# Side-chain changes in a minibinder directed at RuvC

An exposed loop phenylalanine marked one end of the site modelled on bacterial RuvC, the endonuclease that resolves Holliday junctions. A 94-residue minibinder lay across this site on two helices. All structures and binding outcomes described here were predicted by computer, and none was measured.

Target sequence: MIILGIDPGTATTGYGIIRVPDDILGRKFDYGIGLIDYGFISTPKDLPMPQRLVILHHQIEDIVEKFKPDIISLEMLFFGANTKTAIAVGQARGVIMLSAGMRQIPIHEYTGLQVKLMVAGAGRADKKQVHDGVRKFLGKNGQKSRELLRPMVGLKRSQKKFSDDATDAIAIAICHVLKLAAK

Starting binder: DAEAAEYKAAAAEFLPLLKHRLKYAKDLSAEEQKENLAFIKNFLKDITNAEPSVDDKADYQFLKELKAEVQQIIKEIEEAAASDSDSDSDSDSD

In silico complex, binder last:
């Protein structure tokens, strides 16, 4: 089973792709989660929103075609703070949902609170705690853990932000695995 | 209040995962069990931090019962670890 986790945004959308065994319910503590790929989609802020959404659409379609996910795990929109930001994130989510609908890929949505709680054990987990949680769920395979767990020391500022966004997207995918395992 | 309802829903989905970890606690290595306990104890702390902001009596009762259930899960895991391991910090004796 292949799960595509998405942390949506117009300027930056994070994605993470994980593989899980089909017998997830028979697993004790190691769910056999494999990291396939991760990254982010960036759109130029100086382009009008329609053109930015075209870029996002094309890159989401490329990811979905390449990895053929069985499930998309998507972070739920938070409406509390900034109306312009919420609308822009909603537009990005609409593009992602369209791609899923065209291919009949199920979407499961999770709040930031659900993801933090399930992956890090705390509803107000910080970035480090989420990162550590992701490491642990990937981490019984030492090679895959080392790929994710490598220090970000010496990374350029853009690479560090990329790592944070990718970690959040992987956490969203793992959250769905943990929901399945808890059945 | 919407925040409290969201926390309740998320915690209710999380509790079966903790019971799964208890079910297999005897099968974990000492190092795996230490990680398991740390994860669950972190959740106990998270519940404790959420309690002061809840003023609805049904929500407060839910958190109180959840906290007690998580404490019991921790106790049972620690007992399973003690029976499997001969050495330990025996910090949770009453």
């Amino acid at each position: 089973m292949i799960i595509l986790g998405i942390d949506p945004g117009t300027a930056t959308t994070g994605y993470g792709i994980i593989r899980v065994p089909d017998d997830i319910l028979g697993r004790k503590f190691d769910y056999g989660i494999g990291l396939i790929d991760y990254g982010f989609i960036s759109t130029p802020k100086d382009l009008p929103m329609p053109q930015r959404l075209v870029i996002l659409h094309h890159q989401i379609e490329d990811i979905v075609e390449k990895f053929k996910p069985d499930i998309i795990s998507l972070e739920m929109l938070f409406f509390g703070a900034n109306t312009k930001t919420a609308i822009a994130v909603g537009q990005a989510r609409g593009v992602i949902m369209l791609s899923a609908g065209m291919r009949q890929i199920p979407i499961h949505e999770y709040t930031g609170l659900q993801v933090k709680l399930m992956v890090a054990g705390a509803g107000r987990a910080d970035k480090k705690q989420v990162h550590d949680g992701v490491r642990k769920f990937l981490g019984k395979n030492g090679q895959k853990s080392r790929e994710l767990l490598r220090p970000m020391v010496g990374l350029k500022r853009s690479q560090k932000k990329f790592s944070d966004d990718a970690t959040d997207a992987i956490a969203i995918a793992i959250c769905h695995v943990l929901k399945l395992a808890a059945k | 209040d919407a925040e409290a309802a969201e926390y309740k829903a998320a915690a209710a989905e999380f509790l079966p995962l903790l019971k799964h970890r208890l079910k297999y606690a005897k099968d974990l290595s000492a190092e795996e069990q230490k990680e398991n306990l740390a994860f669950i104890k972190n959740f106990l702390k998270d519940i404790t931090n959420a309690e002061p902001s809840v003023d609805d009596k049904a929500d407060y009762q839910f958190l109180k019962e959840l906290k007690a259930e998580v404490q019991q899960i921790i106790k049972e895991i620690e007992e399973a670890a003690a029976s499997d391991s001969d050495s330990d910090s025996d910090s949770d004796s009453d």

That phenylalanine, Phe29, met binder Arg21, Leu28, Glu32 and Asn36. The binder's first helix also covered target Leu113, Gln114, Leu117 and Met118, while its second followed the target backbone from Ala120 to Gly123. Each variant was built on and compared with the reference, the best design up to that point, which was initially the starting binder.

## A11P and R21K

In the binder's first helix, Ala11 grazed target Leu117 and Arg21 rested against target Phe29. The model suggested that A11P with R21K left affinity far lower than before. The variant could not be placed reliably on RuvC. Proline probably disturbed the helix, although its effect was not separated from that of the lysine.

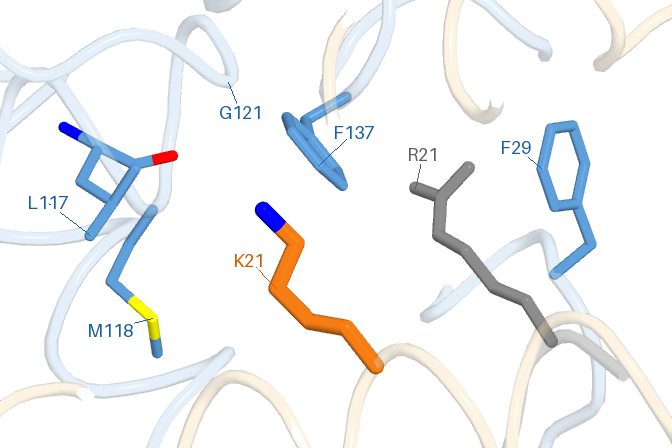
R21K laid onto the earlier design's pose, with the old side chain gray, the new one orange, and target residues including Phe29 and Phe137 blue. Here and below, any dashes link polar atoms that lie close in one sampled model; a bond that most other predictions lack is treated as absent in the text.

## A11S and E13R

Binder Ala11, at the edge of target Leu117, became serine, and Glu13, which hydrogen-bonded to target Gln114, became arginine. Predicted affinity stood below that of the reference. No dependable binding pose emerged, but serine's weaker helix preference or the charge reversal beside Gln114 may have contributed.

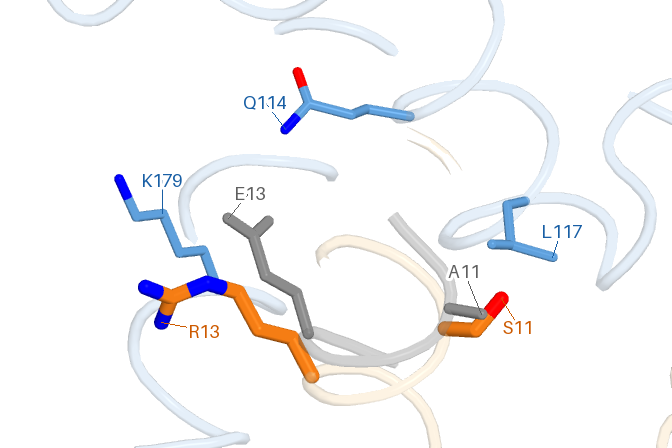
E13R and A11S with target Gln114, Leu117 and Lys179.

## R21G and F39L

These changes replaced binder Arg21, which contacted target Phe29, and Phe39, whose ring extended from the second helix over target Ala120 and Gly121. The binder bearing both was predicted to engage RuvC far less tightly than the reference did. Its placement was uncertain. Glycine removes a side chain and loosens a helix, while leucine covers less surface than phenylalanine, so both patches may have suffered.

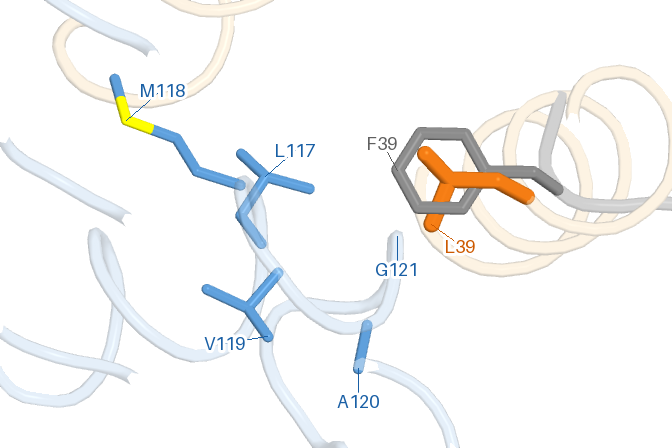
F39L beside the target segment from Leu117 to Gly121.

## E6R and F39L

F39L, over target Ala120 and Gly121, was next paired with a change to binder Glu6, which hydrogen-bonded to target Thr111 and touched Leu113. According to the model, the pair lowered affinity. Without a trustworthy pose, the loss could not be assigned to either change, and the starting binder remained the reference.

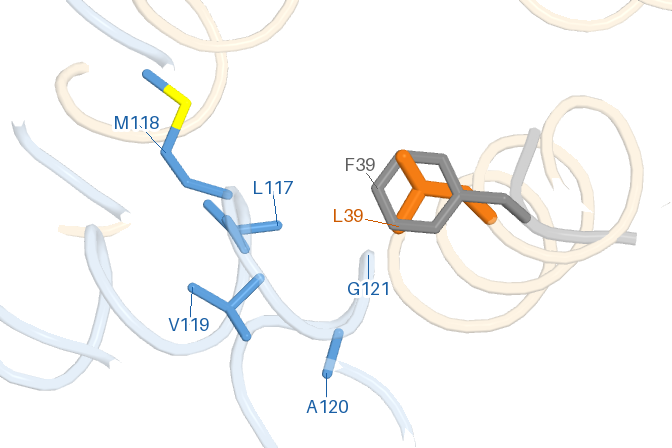
F39L with target Leu117, Met118, Val119, Ala120 and Gly121.

## N42R and N49D

In the binder's second helix, Asn42 hydrogen-bonded to the backbone of target Ala120, and Asn49 only brushed target Arg124. Computed affinity after N42R and N49D stood above that of the reference, and both changes were carried forward.

Arg42 kept the backbone bond and added contact with target Ala122, while binder Glu35 gained packing against target Lys136. Asp49 had no lasting partner. The longer reach of arginine along the loop was a plausible source of the gain, though it was not tested alone.

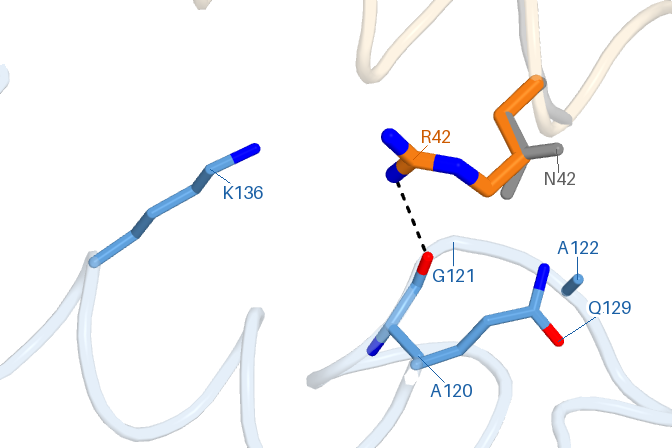
N42R with target Ala120, Gly121, Ala122, Gln129 and Lys136.

## N36T and D46N

Binder Asn36 lay against target Phe29, and Asp46 touched target Ala122 while hydrogen-bonding to the Gly123 backbone. With N36T and D46N, the binder was expected to hold the target far less tightly than the reference did. The model settled on no clear arrangement. Branched threonine suits helices poorly, and neutral asparagine may have accepted the backbone hydrogen bond less well than aspartate.

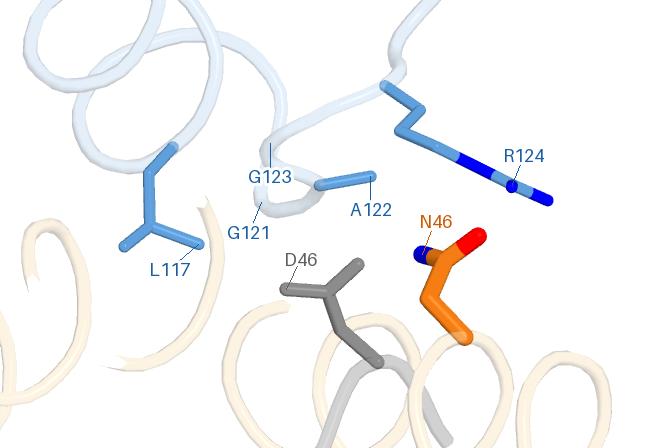
D46N beside target Leu117 and the loop from Gly121 to Arg124.

## E35K and F39R

Binder Glu35 formed a salt bridge with target Lys136, and Phe39 covered target Ala120 and Gly121. The model indicated that E35K with F39R left affinity far lower. No reliable complex was obtained. Two new positive charges near Lys136 probably introduced repulsion while also removing an aromatic packing surface.

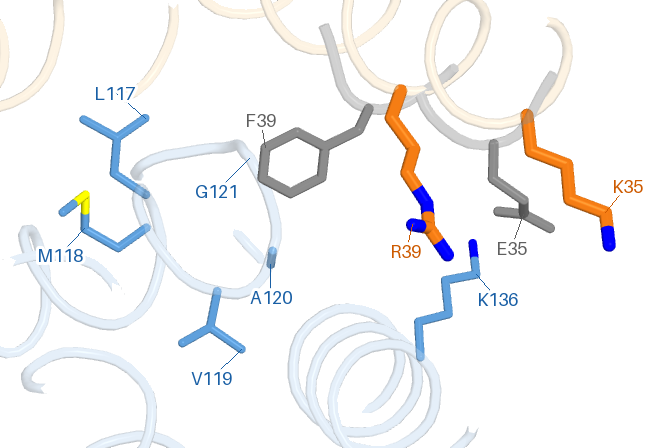
F39R and E35K laid onto the earlier design's pose, with target Leu117 to Gly121 and Lys136.

## E32I and R42V

Binder Glu32 had no persistent target contact in this reference, whereas Arg42 bonded to the backbone of target Ala120 and touched Ala122. Predicted affinity after E32I and R42V fell below that of the reference.

Ile32 likewise found no steady partner, and Val42 met target Gly121 without the hydrogen bond. Contacts also shifted along the first helix: binder Glu6 and His20 lost bonds to target Thr111 and Arg27, although Glu3 gained a salt bridge to target Arg124. The lost hydrogen bonds may have outweighed the gains.

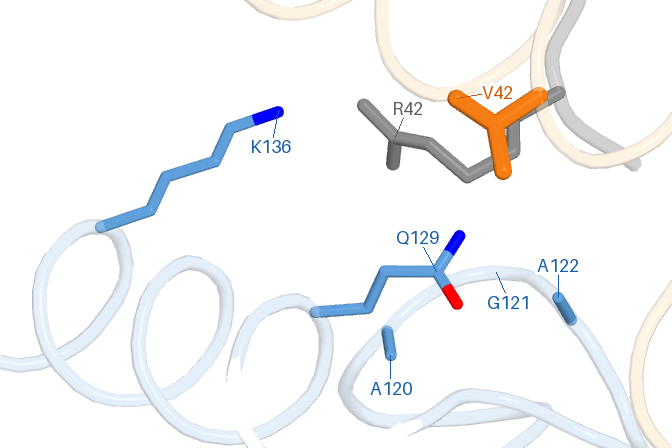
R42V with target Ala120 to Ala122, Gln129 and Lys136.

## E6A and R42V

The same replacement of binder Arg42, the partner of target Ala120, was combined with shortening Glu6, which contacted target Thr111 and Leu113. This binder was predicted to engage RuvC about as tightly as the reference, which was retained.

Ala6 scarcely reached Leu113, but binder Ala10 gained contact with it, and Val42 again met target Gly121. The hydrogen bonds from positions 6 and 42 thus appeared dispensable here. Either E32I contributed to the preceding loss or E6A offset a cost of valine.

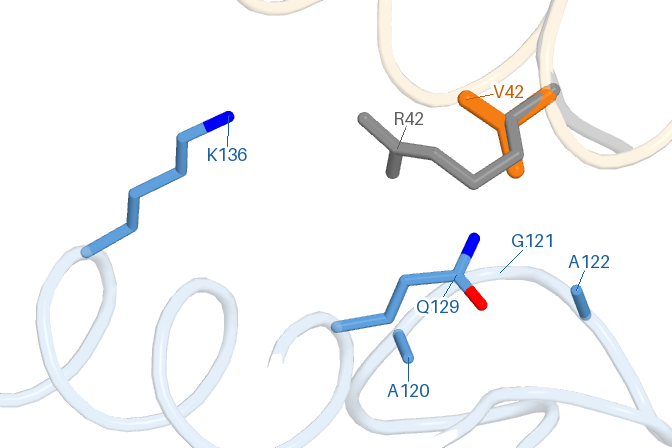
R42V near target Ala120, Gly121 and Ala122.

## E32V and D46N

Binder Glu32, without a steady partner, became valine, and Asp46, which engaged target Ala122 and the Gly123 backbone, became asparagine. The model suggested a large drop in affinity and gave no credible pose. Both variants containing D46N had fared very poorly, pointing to a role for the carboxylate, although each also put a β-branched residue into the helix.

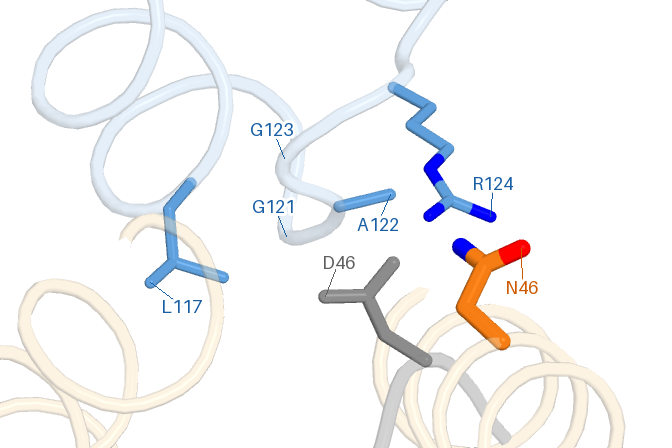
D46N with target Gly121, Ala122, Gly123 and Arg124.

## Y7F and F43L

Binder Tyr7 leaned on target Leu113, while Phe43 contacted target Leu117 and shared a main-chain hydrogen bond with Gly121. Modelled affinity after Y7F and F43L stood far below that of the reference. The binding geometry was unresolved. Leucine can make the same main-chain bond, so lost ring packing was a possible cause, as was the missing tyrosine hydroxyl.

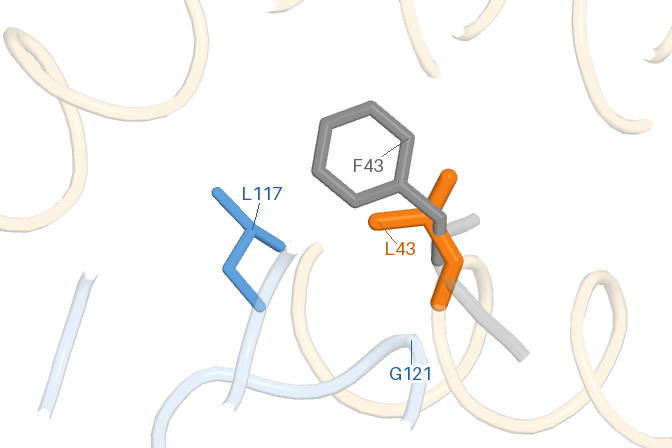
F43L with target Leu117 and Gly121.

## L17I and F43D

Binder Leu17 lightly touched target Tyr31, Met118, Leu178 and Ala182, and Phe43 sat against target Leu117. The binder bearing L17I and F43D was predicted to bind far less tightly than the reference. It adopted no convincing position. Placing a charged aspartate against a nonpolar leucine seemed the likelier problem, but isoleucine could have added to it.

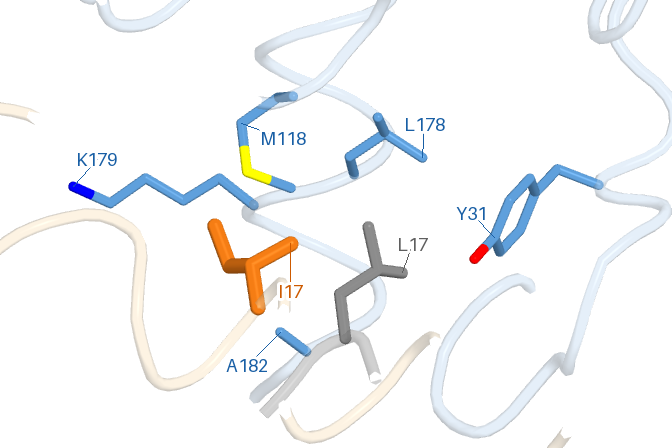
L17I with target Tyr31, Met118, Leu178, Lys179 and Ala182.

## N36M and F39M

Methionine replaced both binder Asn36, beside target Phe29, and Phe39, over target Ala120 and Gly121. The model suggested that this left affinity lower than before. Met39 preserved those contacts, but Met36 only skimmed Phe29, and binder His20 lost its bonds to the backbone of target Arg27 and Lys28. Flexible side chains may have held the binder less firmly against that loop.

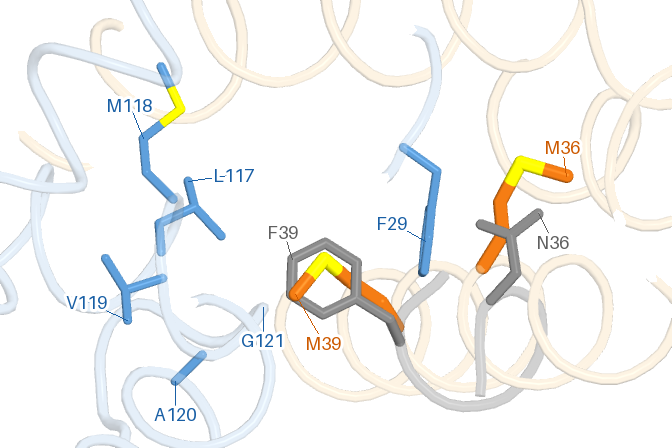
F39M and N36M with target Phe29 and Leu117 to Gly121.

## Y7W and N36W

Binder Tyr7 and Asn36, which contacted target Leu113 and Phe29 respectively, both became tryptophan. Expected affinity stood far below that of the reference. Each tryptophan kept the original partner, and binder Phe39 reached target Val119, but Glu35 and Arg42 lost packing against target Lys136 and Ala122. Added bulk may have shifted the second helix, though these modest differences did not explain so large a loss.

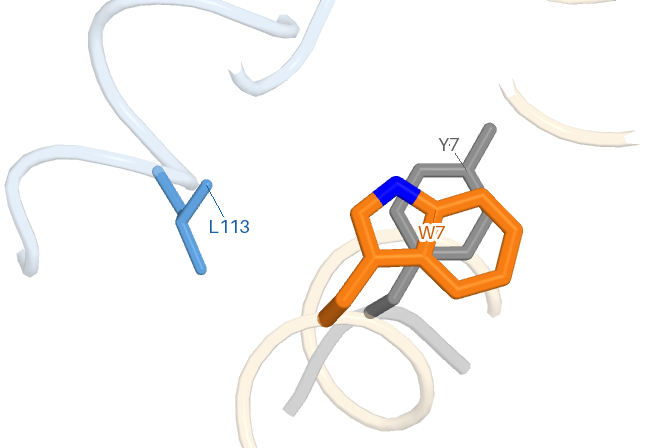
Y7W with target Leu113.

## F14L and N36E

Binder Phe14 lay on target Leu117 and Met118, and Asn36 adjoined target Phe29. With F14L and N36E, the binder was predicted to engage RuvC far more tightly than the reference did, and it became the new reference.

Leu14 retained both nonpolar contacts, while Glu36 stayed against Phe29 and formed a salt bridge with target Lys136. Binder Arg21 gained hydrogen bonds to target Tyr31 and the Phe29 backbone, and Tyr7 reached Leu117, although His20 and Glu35 gave up some contact. Charge pairing and a closer fit around the smaller leucine could both have helped.

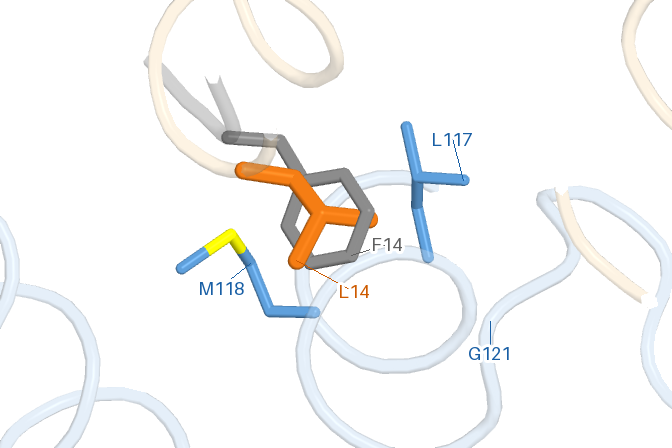
F14L with target Leu117, Met118 and Gly121.

## A10V and F39L

Binder Ala10 touched target Gln114, and Phe39 now spanned target Val119 to Gly121, Lys136 and Phe137. The model suggested that A10V with F39L left affinity about where it was, and neither change was kept.

Val10 extended to target Leu117 and Met118, whereas Leu39 lost Val119 and binder Glu13 lost its bond to Gln114. Binder Glu31 gained a salt bridge to target Arg146. Leucine at position 39 was apparently tolerable in this setting, perhaps because gains elsewhere balanced it.

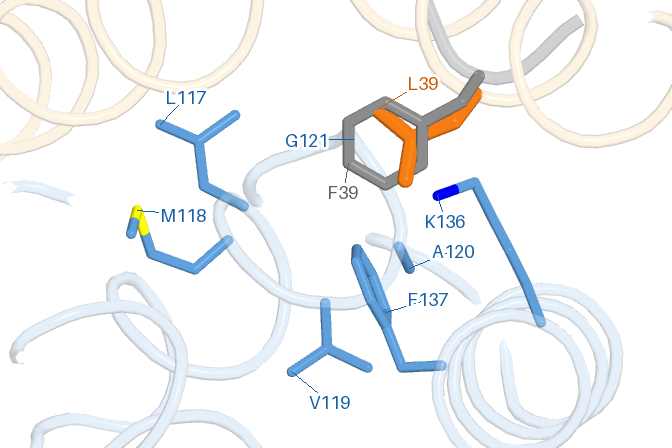
F39L with target Leu117 to Gly121, Lys136 and Phe137.

## A10T and L28I

Binder Ala10 contacted target Gln114, and Leu28, in the loop between the helices, contacted target Phe29. Computed affinity after A10T and L28I rose above that of the reference, and both changes were adopted.

Thr10 added target Leu117 and Met118, and Ile28 stayed on Phe29. Binder Tyr24 joined it there, Arg21 reached target Phe137, and Glu13 again lost its Gln114 bond. Because valine had made the same contacts at position 10, the gain may have reflected keeping Phe39 or enclosing Phe29 more fully.

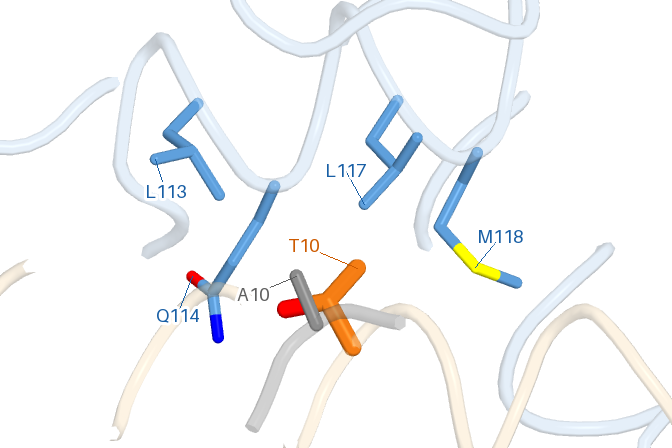
A10T with target Leu113, Gln114, Leu117 and Met118.

## R21H and F39R

Binder Arg21 hydrogen-bonded to target Tyr31 and the Phe29 backbone and touched Phe137, despite lying near the like charge of Lys136. Binder Phe39 covered target Met118 to Gly121, Lys136 and Phe137. The binder bearing R21H and F39R was predicted to engage RuvC far less tightly than the reference, and its pose was indeterminate. Histidine probably lacked the reach of arginine, while Arg39 would have brought charge onto a largely nonpolar patch beside Lys136.

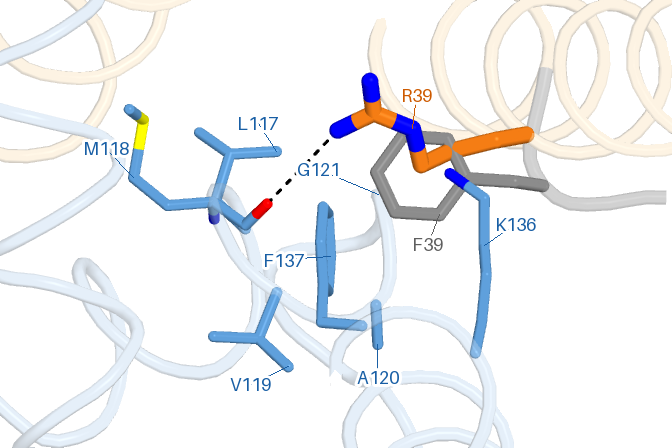
F39R beside target Leu117 to Gly121, Lys136 and Phe137.

## The final design and the preferences of the site

The best design carried A10T, F14L, L28I, N36E, N42R and N49D. Its interface was modelled with confidence, and its predicted affinity stood far above that of the starting binder.

Final binder: DAEAAEYKATAAELLPLLKHRLKYAKDISAEEQKEELAFIKRFLKDITDAEPSVDDKADYQFLKELKAEVQQIIKEIEEAAASDSDSDSDSDSD

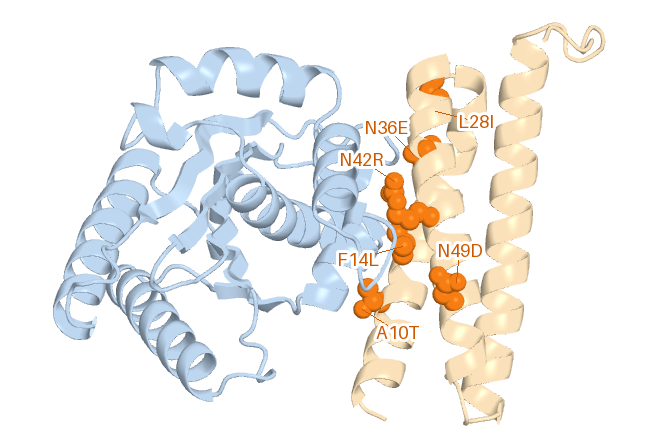
The final complex, with RuvC pale blue, the binder pale orange, and side chains that differ from the start as orange spheres.

The predictions favored a nonpolar core over target Leu117 to Gly121, supplied by binder Leu14, Phe39 and Phe43 and flanked by Tyr7 and a small branched residue at position 10. Along the adjoining target loop they favored backbone hydrogen bonds from binder Asp46 and Arg42, with the arginine appearing more replaceable. Around target Phe29 they favored the long, hydrogen-bonding Arg21, packing from Tyr24 and Ile28, and a glutamate at position 36 able to pair with target Lys136.

Predicted binding suffered in variants with charge at binder positions 39 or 43, a shorter residue at 21, asparagine at 46, tryptophans at 7 and 36, or proline or glycine within the first helix. Since every change was made as part of a pair, these preferences for individual positions remained inferences.